Mutating a nanobody against a Brucella recombinase

The target was a recombinase from Brucella, possibly a single domain of the full protein. The site of interest was a mostly helical surface with both polar and nonpolar side chains, and the binder was a nanobody (VHH).

Target sequence: MYSAFLRRQEGRKPSYDRKQLNAVQDMLAMGAGTSEIAKATGLTRQTVIRIGKDPVKADQTLKQWEPQGYDMQRKC

Starting nanobody: QVKLEESGGGLVQAGGSLRLSCAASERNSRITGMAWFRQAPGAEREFVAVIILLRDKPYYADSVKGRFTISRDNAKVTVYLQMNNLKREDTAVYFCAVTLGVGNLKAARNYAYWGQGTQVTVSS

The two are predicted to dock like this:
């Protein structure tokens, strides 16, 4: 059985990663405009707007595509 | 509807410390940040600090950086403001506020719910 074959979601993979999501949130918090954020992060302006409208949903969507339950960073 | 109750205000000598608390009446999963604002007599309400709940990320006004620390209780919807090295110009009514978005968090208009305020008075 292929580990990469696990079907986790019926929705689309988000168009942003954790670094981009964090950067959007930080820049929005400091009052940056959506066009400036899009340029700085490489995201579309539409994606930046969508994150800003519902950041909890944006985070939850990203978590569904991230590795789960393992301490991969410690190379156990 | 979120109700906010501040506590911990009072009279303190310059150089002293005070810790404010703000408790939300109920958990609202859409709350993205909790903040403190303050208003001195005759002045407009001014941003002090905010913590973004999703990341535990704080932001501070320049006038309080290094002296004030915002934090939260993991077990309940409560935010704290630790105020150290207090100065006379910190005298104000301090308000707790919550936001449901991530727009400009220094702007009071972006906060959906507000507490009644707690007085902080710094004497020389």
């Amino acid at each position: 059985m292929y580990s990469a074959f696990l079907r986790r979601q019926e929705g689309r993979k988000p168009s942003y990663d954790r670094k981009q999501l964090n950067a959007v949130q930080d820049m929005l918090a400091m009052g940056a405009g959506t066009s400036e954020i899009a340029k700085a992060t490489g995201l579309t302006r539409q994606t930046v707007i969508r994150i800003g409208k519902d950041p909890v949903k944006a985070d939850q969507t990203l978590k569904q595509w991230e590795p789960q339950g393992y301490d991969m960073q410690r190379k156990c | 509807q979120v109700k906010l109750e501040e506590s911990g205000g009072g009279l303190v000598q310059a150089g002293g410390s005070l810790r404010l608390s703000c408790a939300a009446s109920e958990r609202n999963s859409r709350i993205t940040g909790m903040a403190w604002f303050r208003q001195a007599p005759g002045a407009e309400r001014e941003f002090v600090a905010v913590i973004i709940l999703l990341r535990d990320k704080p932001y501070y006004a320049d006038s309080v950086k290094g002296r004030f620390t915002i934090s939260r209780d993991n077990a309940k919807v409560t935010v704290y403001l630790q105020m150290n090295n207090l100065k006379r110009e910190d005298t104000a009514v301090y308000f707790c506020a919550v936001t449901l978005g991530v727009g400009n968090l220094k702007a009071a208009r972006n906060y959906a719910y507000w507490g009644q305020g707690t007085q902080v008075t710094v004497s020389s």

All structures and outcomes here were computed, not measured in an assay. Residues are numbered sequentially along each chain, not by an antibody scheme. Each round mutated the best design so far, called the parent, and compared the variant with it.

Round 1 combined R55P in the binder's CDR2 loop with N104Y and L105A in CDR3, and was expected to weaken binding. Neither the starting design nor the variant could be placed reliably on the target, so no contacts explained the result. The starting design remained the parent.

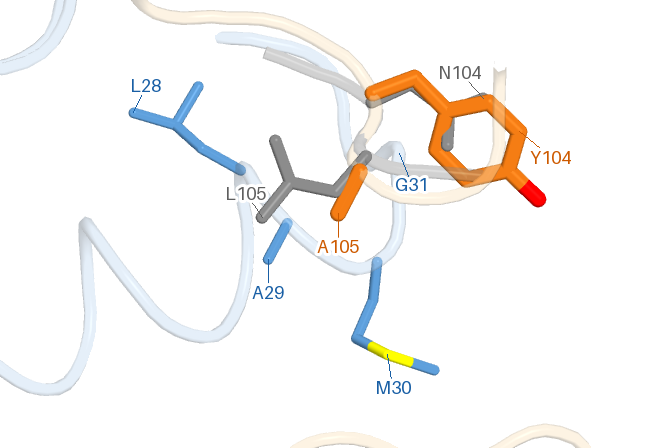
N104Y and L105A near target Leu28, Ala29, Met30 and Gly31, with old side chains in gray, new ones in orange and target residues in blue. Only one of the repeated predictions is pictured each time, with dashes for its possible hydrogen bonds; some don't hold up in repeat predictions, and the text doesn't count them.

In round 2, a variant with Y59M in CDR2 and N104Y and K106R in CDR3 behaved in the prediction as a binder roughly equivalent to the parent. Its position on the target was still uncertain, so the tie said little about these side chains. The mutations were dropped.

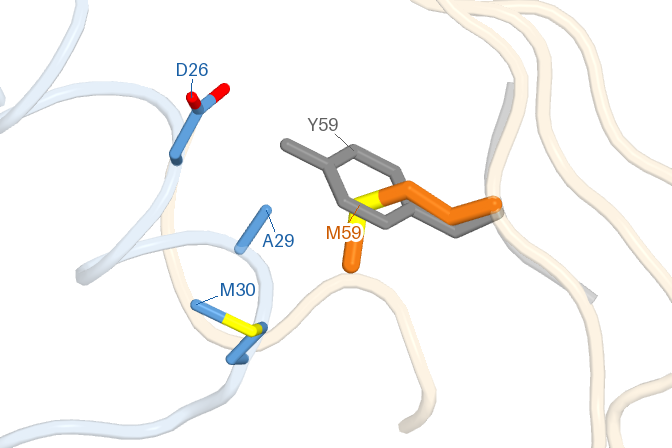
Y59M with target Asp26, Ala29 and Met30.

In round 3, the CDR3 variant G103V was predicted to engage the target more strongly than the parent did. The nanobody now took up a defined position, with its Val103 resting against target Leu28. Valine offers a nonpolar side chain and restricts the backbone more than glycine does, so it may have both supplied a contact and steadied the loop. This variant became the parent.

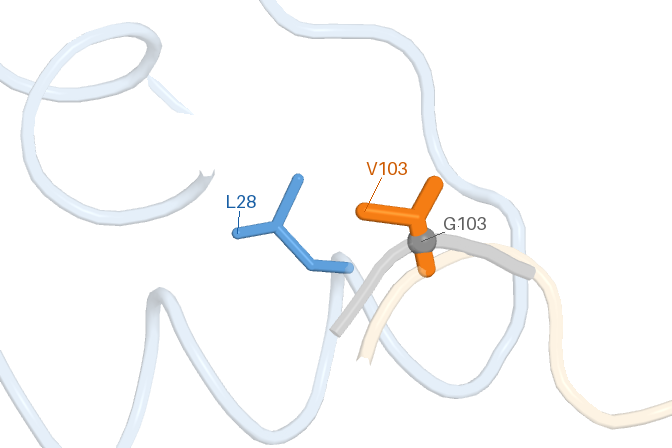
G103V beside target Leu28.

When R55L was applied in round 4, the modelled hold on the target weakened. Binder Arg55 had lain against target Asn22 and formed a salt bridge with target Asp26. Leucine gave up both and instead met target Asp59, whose charged side chain was probably a poor neighbour for a hydrocarbon. The parent was kept.

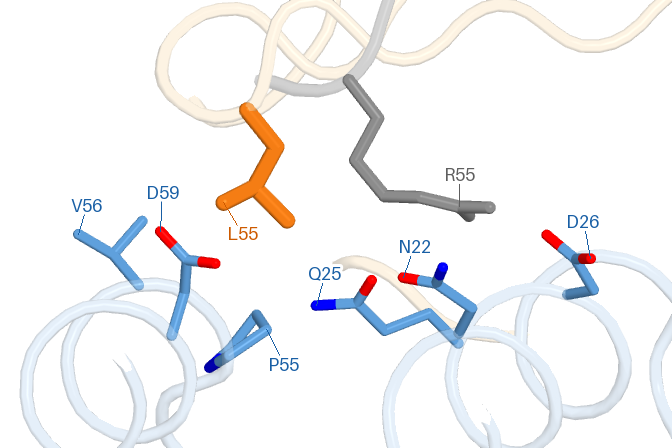
R55L among target residues including Asn22, Asp26 and Asp59.

Round 5 brought together L54P, Y59R, V102L and K106R, which were expected to reduce binding. Binder Leu54 had touched target Val56 and Asp59, whereas proline made no lasting contact. Binder Tyr59 had hydrogen-bonded to target Asp26 and lain across Asp26, Ala29 and Met30, but arginine kept only Met30.

In CDR3, Leu102 reached target Gln25 and Leu28 as well as Pro55, yet lacked the backbone hydrogen bond that Val102 had made with target Ala29. Binder Val103 also left target Leu28, while position 106 stayed on target Met30. The losses plausibly outweighed the gains, though no single mutation could be blamed, and none was kept.

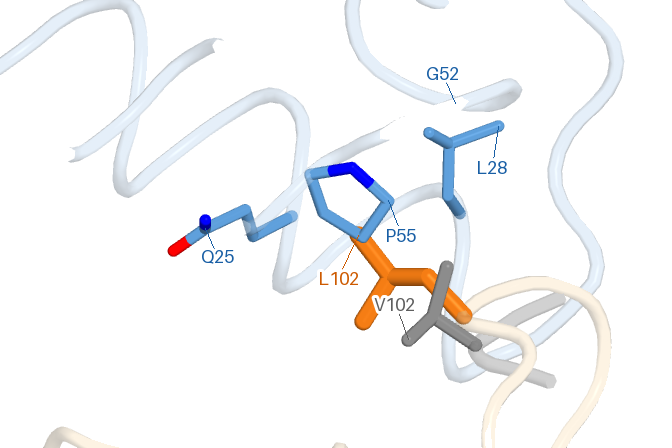
V102L with target Gln25, Leu28, Gly52 and Pro55.

In round 6, the variant with L54M, R55V and Y59R was modelled as a compromised binder. Its Met54 kept target Asp59 but exchanged Val56 for Gln25 and Pro55. Its Val55 touched target Asn22 without the salt bridge to Asp26. Binder Arg59 took over that bridge and stayed on target Met30, but lost the tyrosine's contact with Ala29. Elsewhere, binder Ile52 met target Ala29 and binder Lys57 met target Asp26, while binder Asn104 left target Gly31. The new contacts apparently did not make up for the old, and the parent stood.

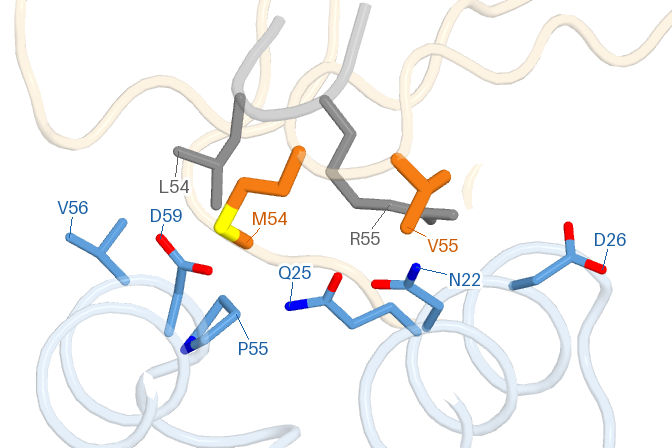
L54M and R55V with target residues including Asn22, Gln25, Asp26, Pro55 and Asp59.

In round 7, the R55G variant was predicted to engage the target about as strongly as the parent did. Glycine lost the arginine's contacts with target Asn22 and Asp26, while binder Lys57 gained a hydrogen bond to the backbone of that asparagine. The salt bridge from position 55 thus seemed dispensable. Leucine's earlier penalty may have come from its nonpolar bulk, or from the lack of such compensation. R55G was not adopted.

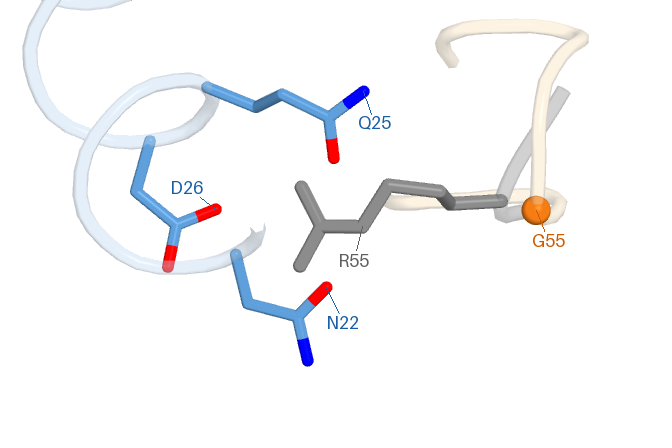
R55G near target Asn22, Gln25 and Asp26.

With L54G and Y59E applied in round 8, predicted binding fell sharply. The variant had no dependable placement, so only the parent's contacts offered clues. Glycine removed the side chain that had touched target Val56 and Asp59, and glutamate put a negative charge where tyrosine had bonded to the acidic target Asp26. Lost packing, charge repulsion or both could have been responsible. The pair was discarded.

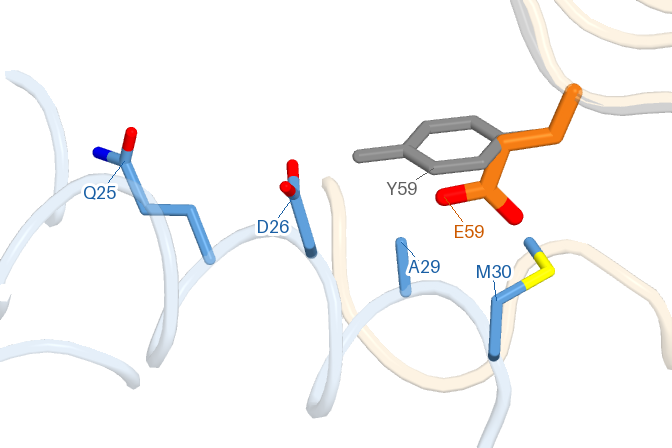
Y59E, with the variant laid onto the parent's pose, near target Gln25, Asp26, Ala29 and Met30.

Round 9 introduced N28T in CDR1, P58I in CDR2 and V102I in CDR3, a set expected to improve binding. Binder positions 28 and 58 had no stable contact before or after. Binder Ile102 kept target Pro55 and the backbone hydrogen bond with target Ala29, and added Gln25 and Leu28. Binder Tyr59 stopped packing against target Asp26 but still hydrogen-bonded to it. Unlike the leucine in round 5, isoleucine extended the contact with the backbone bond intact, a plausible source of the gain, although it was not tested alone. All three mutations passed into the new parent.

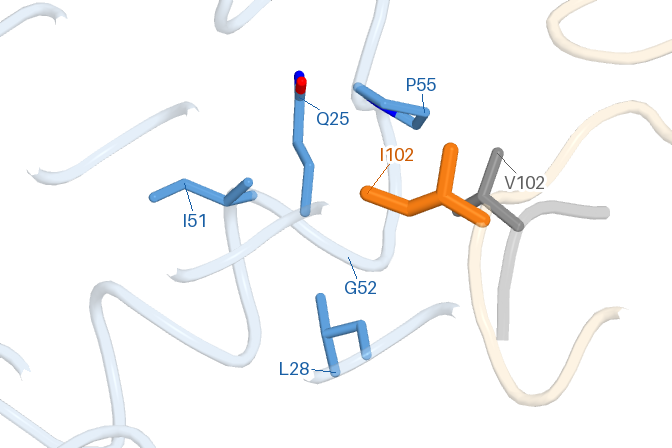
V102I with target Gln25, Leu28, Ile51, Gly52 and Pro55.

In round 10, the variant with Y59N, G101F, I102H and L105F behaved computationally as a severely compromised binder, and it could no longer be placed with confidence. In the parent, Tyr59, Ile102 and Leu105 all converged on target Ala29, the latter two through backbone hydrogen bonds, while Gly101 had no steady partner. More polar residues at 59 and 102, or bulky rings at 101 and 105, may have upset that fit. The parent was retained.

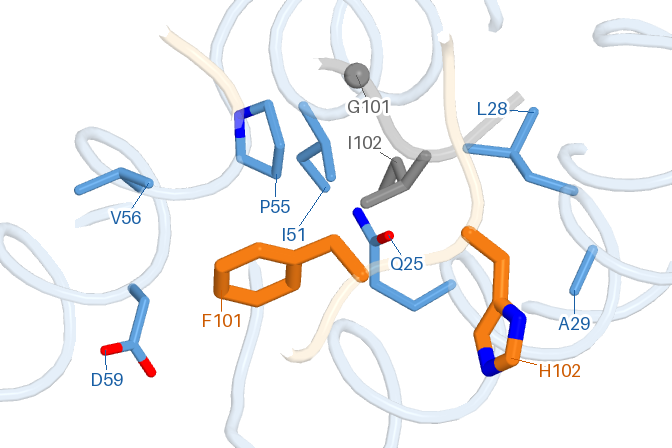
I102H and G101F among target residues including Gln25, Leu28, Ala29 and Pro55.

In round 11, the variant with T32I in CDR1 and A112V in CDR3 was predicted to engage the target more strongly than the parent did. Binder residue 32 only grazed target Pro55 and Val56, whether threonine or isoleucine, and binder residue 112 made no consistent contact in either form. The contacts did not explain the gain, but both mutations were carried forward.

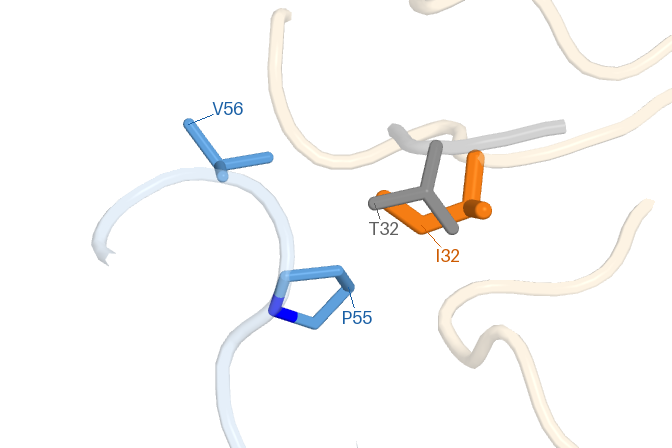
T32I beside target Pro55 and Val56.

When Y59K and L105P were applied in round 12, computed binding weakened greatly, and no reliable arrangement remained. Proline has no backbone NH to donate and constrains the chain, so it may have broken the pairing of binder residue 105 with target Ala29. Lysine also removed the aromatic ring that had covered target Ala29 and Met30. Neither mutation was kept.

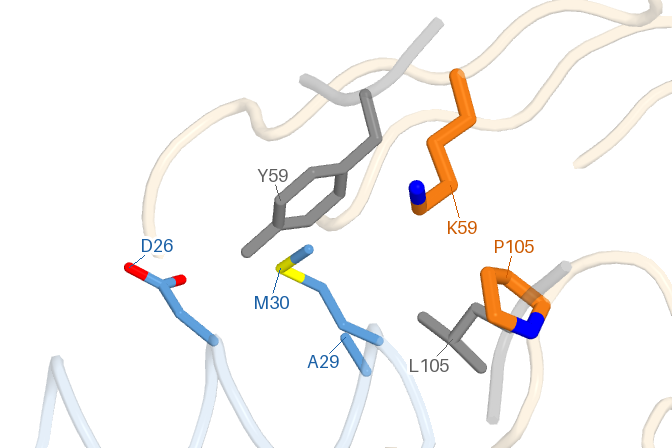
Y59K and L105P with target Asp26, Ala29 and Met30.

Round 13 tested I52T in CDR2, which was expected to leave binding about as it was. Isoleucine had only brushed target Ala29, and the smaller threonine made no steady contact. Nearby, binder Leu54 gained contact with target Val56, binder Arg55 a hydrogen bond to target Asn22, and binder Lys57 a salt bridge with target Asp26. Extra contacts did not amount to a better design, and the parent stayed.

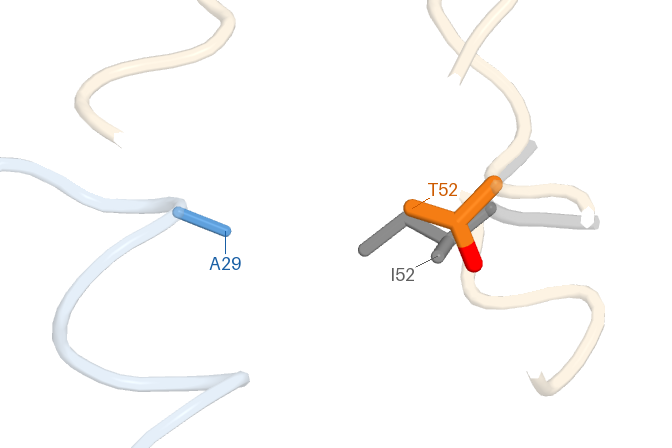
I52T beside target Ala29.

In round 14, the variant with Y59V, I102Y and L105F was modelled as a much poorer binder, with no settled position on the target. The parent's Ile102 had nestled against target Gln25, Leu28, Gly52 and Pro55, and its Leu105 against target Ala29. Aromatic rings may have been too large for these places, while valine at 59 could not supply the tyrosine's hydrogen bond to target Asp26. The set was rejected.

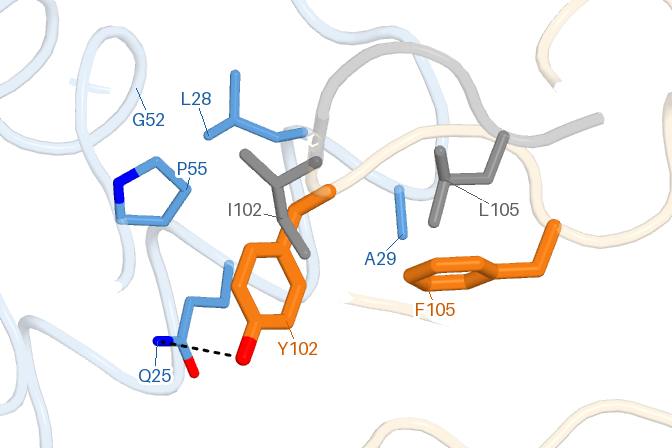
I102Y and L105F with target Gln25, Leu28, Ala29, Gly52 and Pro55.

In round 15, the variant with S29A and G33A in CDR1, I52T in CDR2 and G101T in CDR3 was predicted to engage the target more strongly than the parent did. None of the new residues held a steady contact. Binder Lys57 gained a salt bridge with target Asp26, binder Tyr59 lost its hydrogen bond to that aspartate, and binder Val103 left target Leu28. Since I52T alone had been about neutral, the gain seemed to need at least one of the other mutations, perhaps acting through loop shape. This variant became the parent.

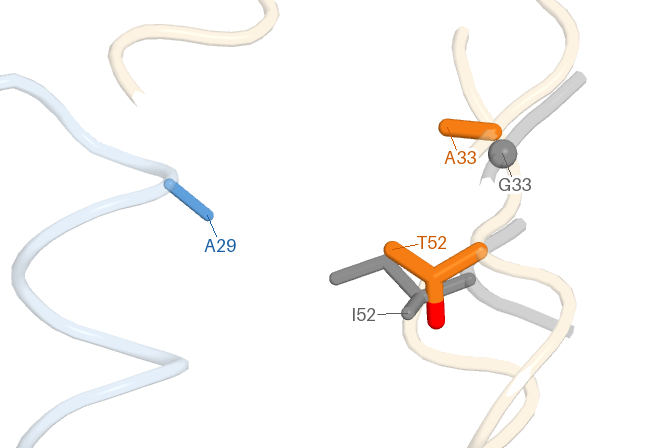
I52T and G33A near target Ala29.

With R30Q, Y59K and I102L applied in round 16, the predicted grip on the target became far weaker. In CDR1, glutamine lost the contact of Arg30 with target Val56. Binder Lys59 touched target Met30 and hydrogen-bonded to its backbone, but left Ala29. Binder Leu102 kept the isoleucine's packing partners, yet its backbone bond moved from target Ala29 to Gly52. Binder Leu105 also lost its bond to target Ala29 and binder Leu54 left target Asp59, although binder Ile32 settled against target Pro55. The retreat from target Ala29 was a likely cause, and the variant was set aside.

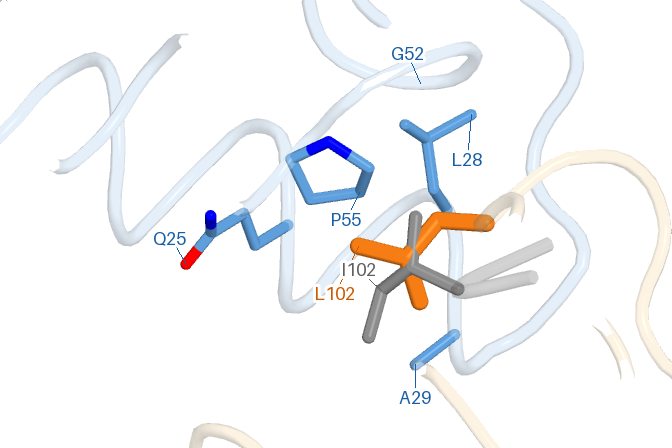
I102L with target Gln25, Leu28, Ala29, Gly52 and Pro55.

Round 17 combined I32F, L54A and L105V, which were expected to weaken binding greatly. The variant's placement was unreliable, leaving the cause uncertain. Phenylalanine added bulk where isoleucine had skimmed target Pro55 and Val56, alanine shortened the side chain that had reached target Asp59, and valine put a branch next to the backbone that had paired with target Ala29. The parent was kept.

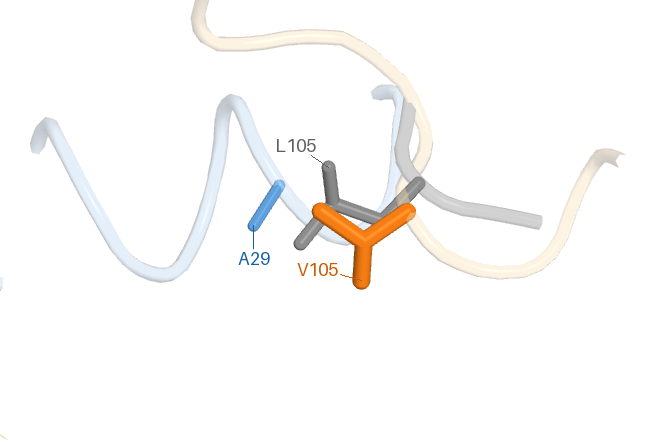
L105V beside target Ala29.

The best design overall came from round 15 and carried N28T, S29A, T32I, G33A, I52T, P58I, G101T, V102I and G103V. It was predicted to bind far better than the starting nanobody, with a confidently modelled interface.

Final nanobody: QVKLEESGGGLVQAGGSLRLSCAASERTARIIAMAWFRQAPGAEREFVAVITLLRDKIYYADSVKGRFTISRDNAKVTVYLQMNNLKREDTAVYFCAVTLTIVNLKAARNYVYWGQGTQVTVSS

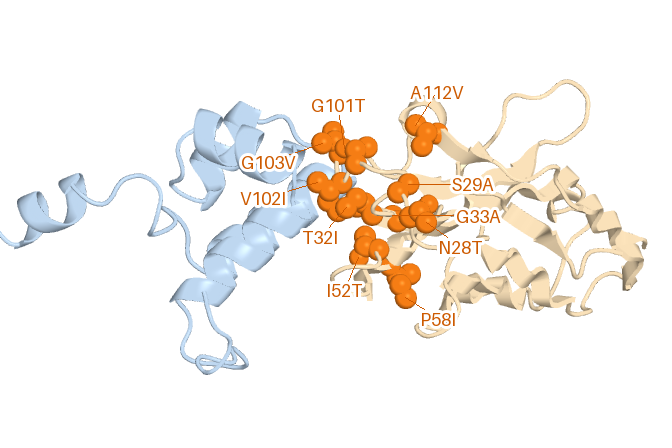
The whole final complex, with the target in pale blue, the binder in pale orange and side chains that differ from the start as orange spheres.

The predictions favored a binder whose CDR3 paired with the target backbone, Ile102 and Leu105 bonding to target Ala29, and Asn104 bonding to target Leu28 while touching Gly31. Isoleucine suited binder position 102, covering target Gln25, Leu28 and Pro55, and valine was preferred to glycine at 103. In CDR2, Tyr59 covered target Ala29 and Met30, Leu54 reached target Asp59, and the positive Arg55 and Lys57 paired with target Asp26. Binder Arg55 also bonded to target Asn22, though glycine was tolerated in its place. From CDR1, Arg30 rested on target Val56.

The predictions disfavored leucine at binder position 55. Variants that replaced binder Leu54 or Leu105, put leucine or an aromatic ring at 102, or replaced Tyr59 once the nanobody had a defined position also fared worse, although these mutations always came with others. Overall, the models favored keeping the backbone pairing and nonpolar cover around target Ala29, offering positive charge to target Asp26, and making modest substitutions in the surrounding loops.